Side-chain changes in a minibinder against a Myrmicinae galectin

The starting design is a 64-residue minibinder that lies along the edge of a β-sheet in its target, a galectin from ants of the subfamily Myrmicinae. Every structure here is modelled, and every effect on binding is a computed judgment of the predicted interface rather than a measurement.

Target sequence: MTVDIGSKFRVGARLFIAGRLKLLPHSFYVNLQKGKAIYPHPVIPLHLNPRFLYGTSAPYVVMNCWNNGVWSHEERHQGHLSWMPGRDFLLTIRCEYEGYTIWLGNKMIGEFKHRLQSSIADTLRISGDVVLYQLSMSYA

Starting design: MEEMIIIVESKNPLIRKSQKPLIEKVRRILKKKPGFTEKIIEFKGYTLREFRADGSDLFDEIFK

The predicted pose of the binder on its target:
């Protein structure tokens, strides 16, 4: 799924993603990206990639950015990730001054310092082992 | 500030029927706000219902 966010995901913005994990998920990703291209990769200020690996290990989240034809240094976040296969979730991405904070329900599950200016992204892309219900962008 | 809510309408008739109350609630709240728009976007077999309106914390107002 690809959505125009109009280069508006800047400090103070919140992105809410409501969906459900498939029963035997491998992974999904959320891209904040410049343009709607899939390949070759556009500039991607944030690639957020929850991984479940068909339940063979505890869930974890990988984050990175794509620029100049390469992935940058990967960040991994593990811990109490309360993802439930086949269950509804609310995933929130908040654009903060120093970086993005990632929330599952009301618990922060990760953070990613800005490596590229957040306003570069004008497009949201979501793909993988989820059923999406709704998407919201709000300011506080 | 312009805020946005997109509901992904299901191809499954039972799920789509259960989505109608949410769509009506979102419309009822947002139509009273400045800059209200409601658009249907068809994209590769998806039906997206896009709402936009000016405000702050509209998500919290709807889903509190």
């Amino acid at each position: 799924m690809t959505v125009d966010i109009g280069s508006k995901f800047r400090v103070g913005a919140r992105l809410f993603i409501a969906g459900r994990l498939k029963l035997l998920p491998h992974s999904f990703y959320v891209n904040l990206q410049k343009g709607k291209a899939i390949y070759p990769h556009p500039v991607i200020p944030l690639h957020l990639n929850p991984r479940f690996l068909y339940g063979t290990s505890a869930p974890y989240v990988v984050m990175n950015c794509w620029n100049n034809g390469v992935w940058s240094h990967e960040e991994r976040h593990q811990g109490h990730l309360s993802w439930m296969p086949g269950r509804d979730f609310l995933l929130t991405i908040r654009c903060e001054y120093e970086g993005y904070t990632i929330w599952l329900g009301n618990k922060m599950i990760g953070e990613f310092k800005h490596r590229l200016q957040s306003s570069i992204a004008d497009t949201l892309r979501i793909s993988g082992d989820v059923v999406l219900y709704q998407l919201s962008m709000s300011y506080a | 500030m312009e805020e946005m809510i997109i509901i992904v309408e299901s191809k499954n008739p039972l799920i789509r029927k259960s989505q109608k109350p949410l769509i009506e609630k979102v419309r009822r709240i947002l139509k009273k706000k400045p800059g209200f728009t409601e658009k249907i976007i068809e994209f590769k077999g998806y039906t997206l219902r896009e709402f936009r309106a000016d405000g702050s914390d509209l998500f919290d107002e709807i889903f509190k």

The binder's first strand pairs with the target's last, with backbone hydrogen bonds joining binder Met4, Ile6 and Val8 to target Met137, Leu135 and Tyr133, respectively. From the binder's second helix, Phe59 rests against target Phe16 and Ser136, and Phe63 against target Gln134. Around this center, binder Arg52 hydrogen-bonds to the backbone of target Asp4, while binder Asp57 and Asp60 form salt bridges with target Arg14. Each candidate changes the binder and is compared with the running best it is made from, initially this design.

1. Phe59→Ile is predicted to be helpful. The isoleucine, in the second helix, keeps the ring's contacts with target Phe16 and Ser136 and also reaches Ser138, suggesting that a compact, branched hydrophobic group fits this face of the sheet better. Elsewhere, binder Glu2 gains a salt bridge with target Lys8, and binder Val8 loses touch with target Met1. This candidate becomes the running best.

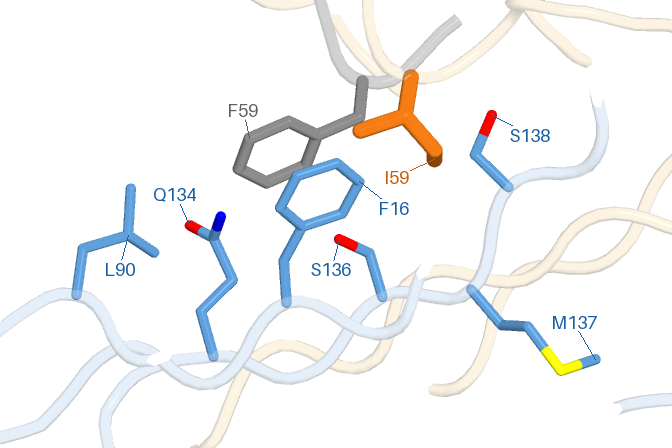
Phe59→Ile, with the old side chain in gray, the new one in orange and target residues, including Phe16, Ser136 and Ser138, in blue. Only one of the repeated predictions is pictured each time, with dashes for its possible hydrogen bonds; the description keeps to bonds found in a majority of the models.

2. With Glu2→Asp/Glu3→Ala/Ile59→Ser/Asp60→Ala, computed binding goes down sharply. Beforehand, binder Glu2 and Asp60 pair with target Lys8 and Arg14, Glu3 hydrogen-bonds to target Ser138 and Tyr139, and Ile59 lies against target Phe16. Afterward, the binder cannot be placed reliably, so there are no new contacts to read. Losing hydrophobic packing and polar links together is a plausible cause, but no single change can be blamed.

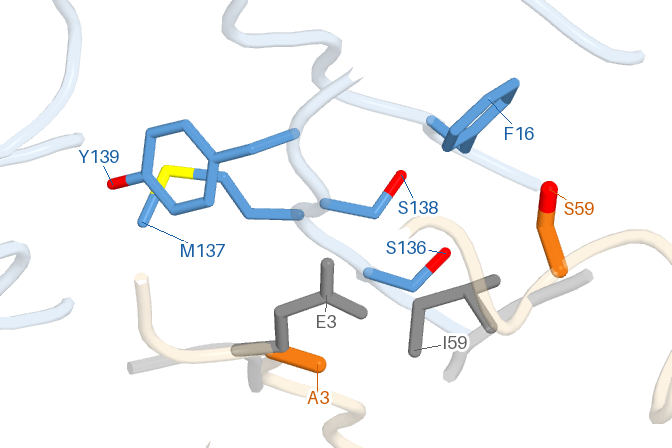
Ile59→Ser and Glu3→Ala, with target Phe16 and Ser136 through Tyr139.

3. Val8→Gln is computed to be strongly unfavorable. The valine sits at one end of the paired strand, nestled against target Leu132 and Tyr133, and with glutamine the binder's position becomes uncertain. Valine favors strand geometry and offers a nonpolar surface, so a longer polar side chain probably serves both the pairing and the packing poorly.

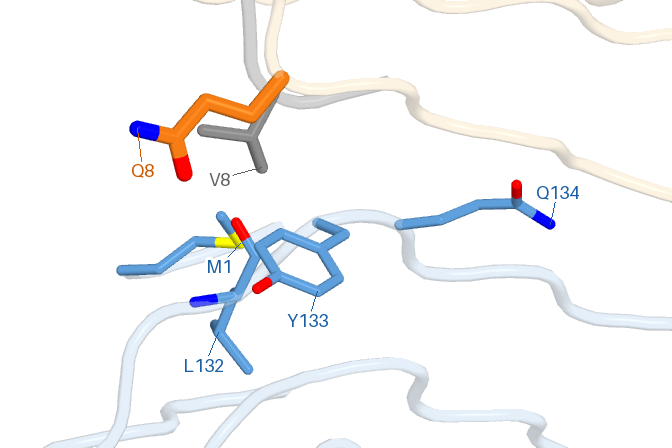
Val8→Gln beside target Met1, Leu132, Tyr133 and Gln134.

4. The combination Phe43→Tyr/Ser56→Leu/Asp60→Phe/Phe63→Tyr is predicted to be very harmful. In the running best, binder Phe43 contacts target Met1, Ser56 grazes target Tyr139, Asp60 pairs with target Arg14, and Phe63 covers target Gln134. The candidate yields no dependable model of the complex. Added hydroxyls may sit badly where the rings pack, or the new hydrophobic groups may disturb their surroundings, but these effects cannot be separated.

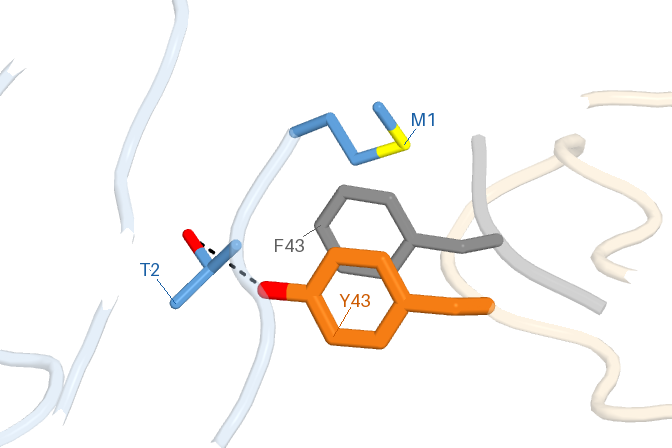
Phe43→Tyr with target Met1 and Thr2.

5. Glu42→Asp is predicted to be harmless, leaving computed binding about level. Neither side chain makes a lasting contact with the target from this spot in the second strand, and the negative charge is preserved, which probably explains the indifference. The running best keeps Glu42.

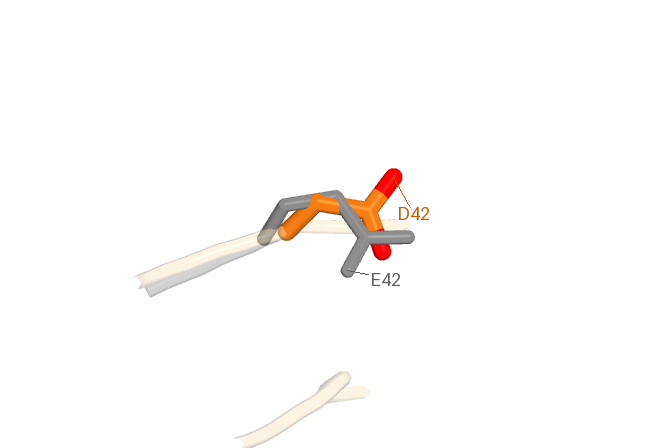
Glu42→Asp, with no target residue near enough to draw.

6. Computed binding falls steeply with Glu3→Phe/Met4→Lys/Ile7→Met/Arg52→Lys. Before the changes, binder Glu3 bonds to target Ser138 and Tyr139, Met4 leans on target Val3, Ile7 brushes target Tyr133 and Gln134, and Arg52 bonds to the backbone of target Asp4. After them, no clear docking arrangement emerges. Putting a charge at position 4, against a nonpolar target side chain, is one suspect, although it is not tested alone.

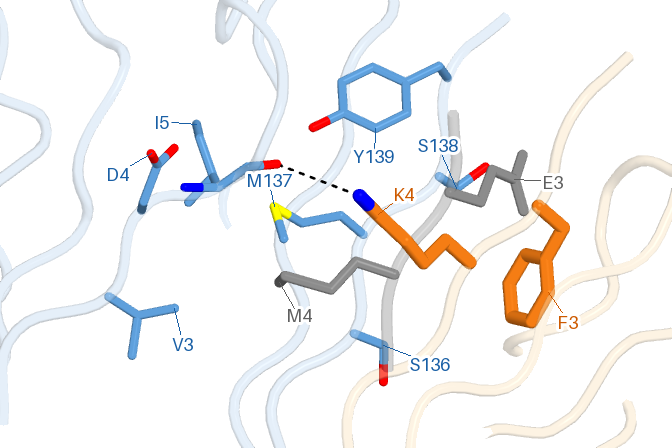
Met4→Lys and Glu3→Phe, with target residues including Val3, Met137, Ser138 and Tyr139.

7. Leu30→Phe/Glu50→Ile/Arg52→Thr/Ser56→Lys is computed to be highly unfavorable. Binder Leu30 and Glu50 have no persistent target contacts and Ser56 only skims target Tyr139, whereas Arg52 hydrogen-bonds to the backbone of target Asp4. The new complex is too uncertain to interpret. Threonine is probably too short to replace the arginine's bond, and the other changes could affect the binder's own fold.

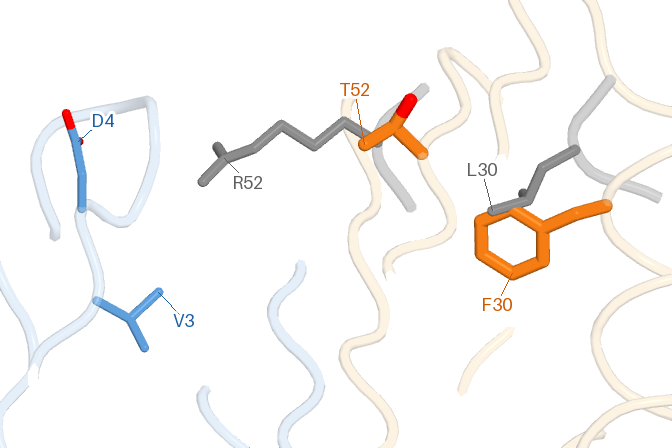
Arg52→Thr and Leu30→Phe, with target Val3 and Asp4.

8. Phe63→Asn sends computed binding far down. The phenylalanine lies against target Gln134, and without it the prediction no longer settles on a placement for the binder. A polar target residue does not necessarily call for a polar partner: glutamine has methylene groups and a flat amide that a ring can cover. The small asparagine likely cannot supply that surface.

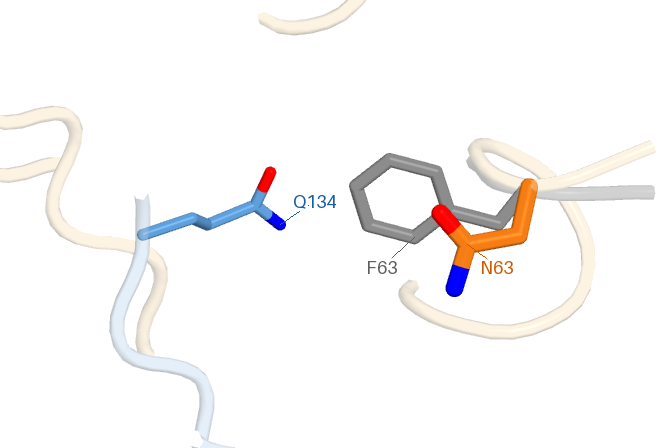
Phe63→Asn next to target Gln134.

9. Val26→Thr is computed to be favorable. Neither residue steadily touches the target, but Leu22, a turn away on the binder's first helix, now meets target Gln134. Threonine resembles valine in shape, with a hydroxyl replacing a methyl, so a subtle shift of the helix may be responsible. The change is carried into the running best.

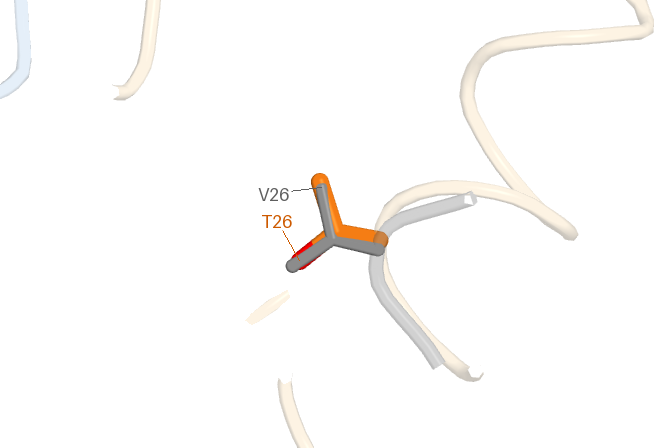
Val26→Thr, with no target residue close enough to be shown.

10. Leu14→Glu is predicted to be harmful. This first-helix position has no regular target contact before or after, yet binder Leu22 loses its contact with target Gln134. The added charge may alter how the helix sits, though the contacts give no direct explanation. Leu14 stays.

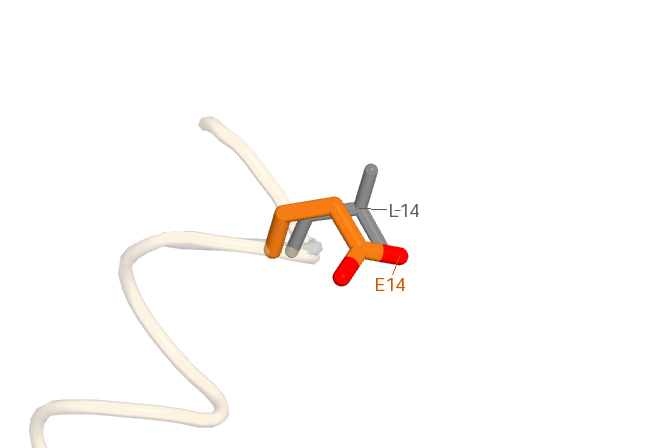
Leu14→Glu, with no target residue within drawing distance.

11. With Glu3→Ser, computed binding drops a long way. Glutamate rests on target Ser138 and hydrogen-bonds to the backbone of Tyr139, while serine only grazes target Met137 and Ser138. Binder Ile5 also parts from target Ser136, and Leu22 from target Gln134, although Val8 regains target Met1. In this setting, the shorter side chain seems to give up a hold on the end of the target strand with nothing there to replace it.

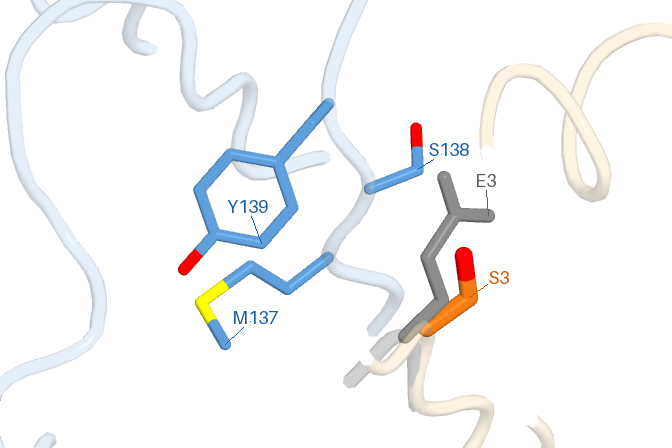
Glu3→Ser alongside target Met137, Ser138 and Tyr139.

12. Glu2→Asp, now on its own, is computed to be unfavorable. Aspartate keeps both the packing and the salt bridge with target Lys8, but binder Leu22 comes away from target Gln134. Holding the same charge pair with a shorter side chain may pull the binder out of its preferred position. The running best is unchanged.

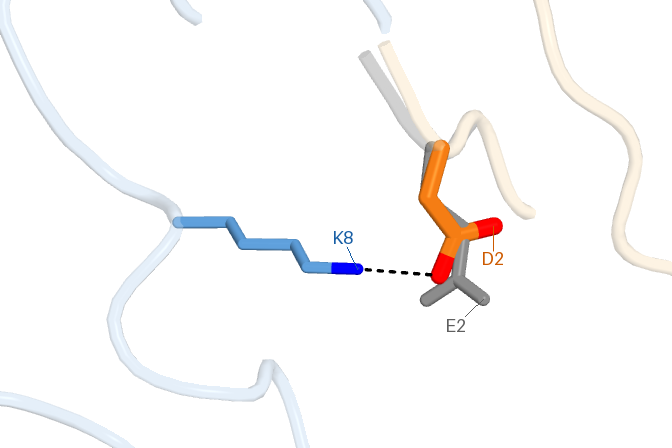
Glu2→Asp with target Lys8.

13. The reversal Ile59→Phe is predicted to be very harmful. The ring still contacts target Phe16 and Ser136 but misses Ser138, and binder Leu22 again loses target Gln134. New contacts of binder Glu3 with target Tyr139 and binder Val8 with target Met1 apparently do not compensate. Together with the first candidate, this suggests that shape matters more than bulk at position 59.

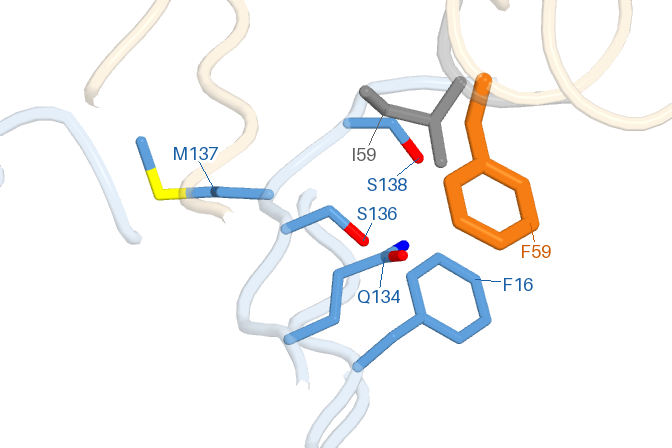
Ile59→Phe among target residues including Phe16, Ser136 and Ser138.

14. Computed binding goes up with Ser56→Lys. The serine, in a binder loop, scarcely reaches target Tyr139, whereas lysine lies against target Ala140, although binder Asp57 loses its backbone hydrogen bond with target Tyr139. No new salt bridge appears, so the benefit may come from lysine's length. The same change is part of the seventh candidate, which shows how a group's result can say little about one member. Lys56 joins the running best.

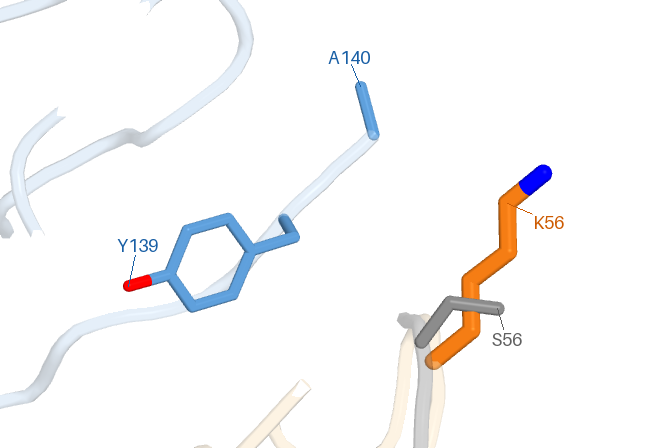
Ser56→Lys near target Tyr139 and Ala140.

15. Glu2→Ala/Glu3→Ala/Ile5→Val/Ile62→Val is predicted to be helpful. Binder position 2 trades its salt bridge with target Lys8 for packing and a backbone-to-backbone hydrogen bond with target Tyr139, extending the strand pairing. Ala3 loses the glutamate's bond to that tyrosine and, like Val5, touches the target only lightly, while position 62 still has no stable contact. Binder Met4 and Ile59 gain packing against target Met137, as binder Met1 leaves target Arg10 and Asp60 loses its salt bridge with target Arg14. The new backbone bond may explain why removing Glu3 is tolerated here, unlike in the eleventh candidate, but no change can be credited individually. All four are carried forward.

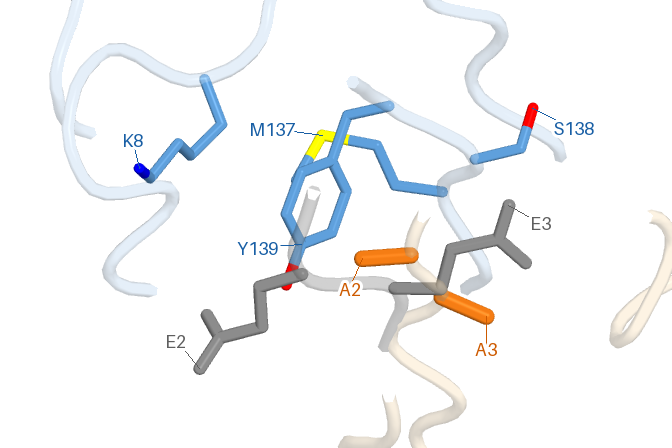
Glu2→Ala and Glu3→Ala, with target Lys8, Met137, Ser138 and Tyr139.

16. Ala2→Val is computed to be strongly unfavorable. Valine retains the backbone bond and packing with target Tyr139, so the local contacts do not explain the drop. Farther along, binder Ile6, Leu22 and Phe43 lose their packing against target Leu135, Gln134 and Thr2, respectively, while binder Val5 and Ile7 meet target Gln134 and Asp60 recovers its salt bridge with target Arg14. The added bulk may shift the whole binder on the sheet. Ala2 is kept.

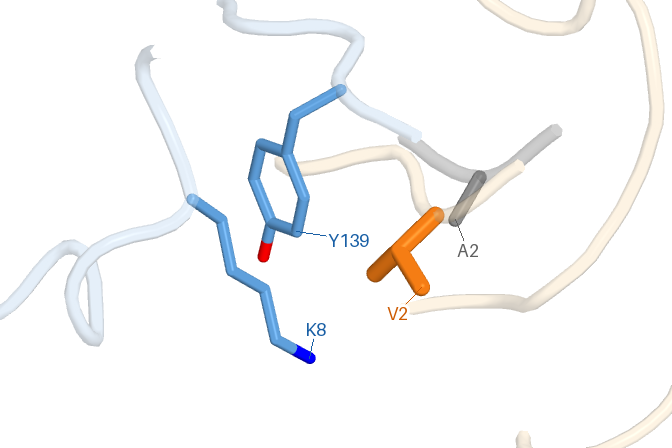
Ala2→Val with target Lys8 and Tyr139.

The best design overall is the fifteenth candidate, which carries Glu2→Ala/Glu3→Ala/Ile5→Val/Val26→Thr/Ser56→Lys/Phe59→Ile/Ile62→Val. Its predicted binding is far better than that of the starting design, and its interface is modelled with confidence.

Final design: MAAMVIIVESKNPLIRKSQKPLIEKTRRILKKKPGFTEKIIEFKGYTLREFRADGKDLIDEVFK

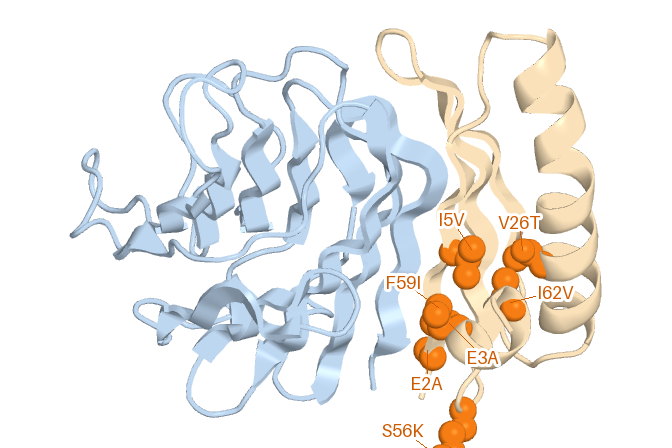
The whole final complex, with the target in pale blue, the binder in pale orange and the side chains that differ from the start as orange spheres.

Against this target, the predictions favor a binder strand that pairs with the target's backbone from Tyr133 to Tyr139. Binder Ala2, Met4, Ile6 and Val8 carry that pairing and set nonpolar side chains against the target, with alanine preferred over valine at position 2 and valine over glutamine at position 8. Beside the strand, the predictions favor a branched aliphatic residue at binder position 59, against target Phe16, Ser136 and Met137, and a phenylalanine ring at 63 over target Gln134. Binder Leu22 also meets that glutamine, a contact that arrives with Thr26 and disappears in several less favorable candidates. Binder Phe43, Tyr46 and Leu48 gather around target Met1, and the long Arg52 reaches the backbone of target Asp4, though none of these is tested alone. Lysine is favored over serine at binder position 56, even though its contact with target Ala140 is not a steady feature of the final model.

The predictions argue against polar replacements at binder positions 8 and 63, phenylalanine at 59, and shortening Glu3 without another hold on that end of the target strand. They give little reason to preserve the salt bridges with target Lys8 and Arg14 at the expense of backbone pairing and close nonpolar packing, since the final design does without them.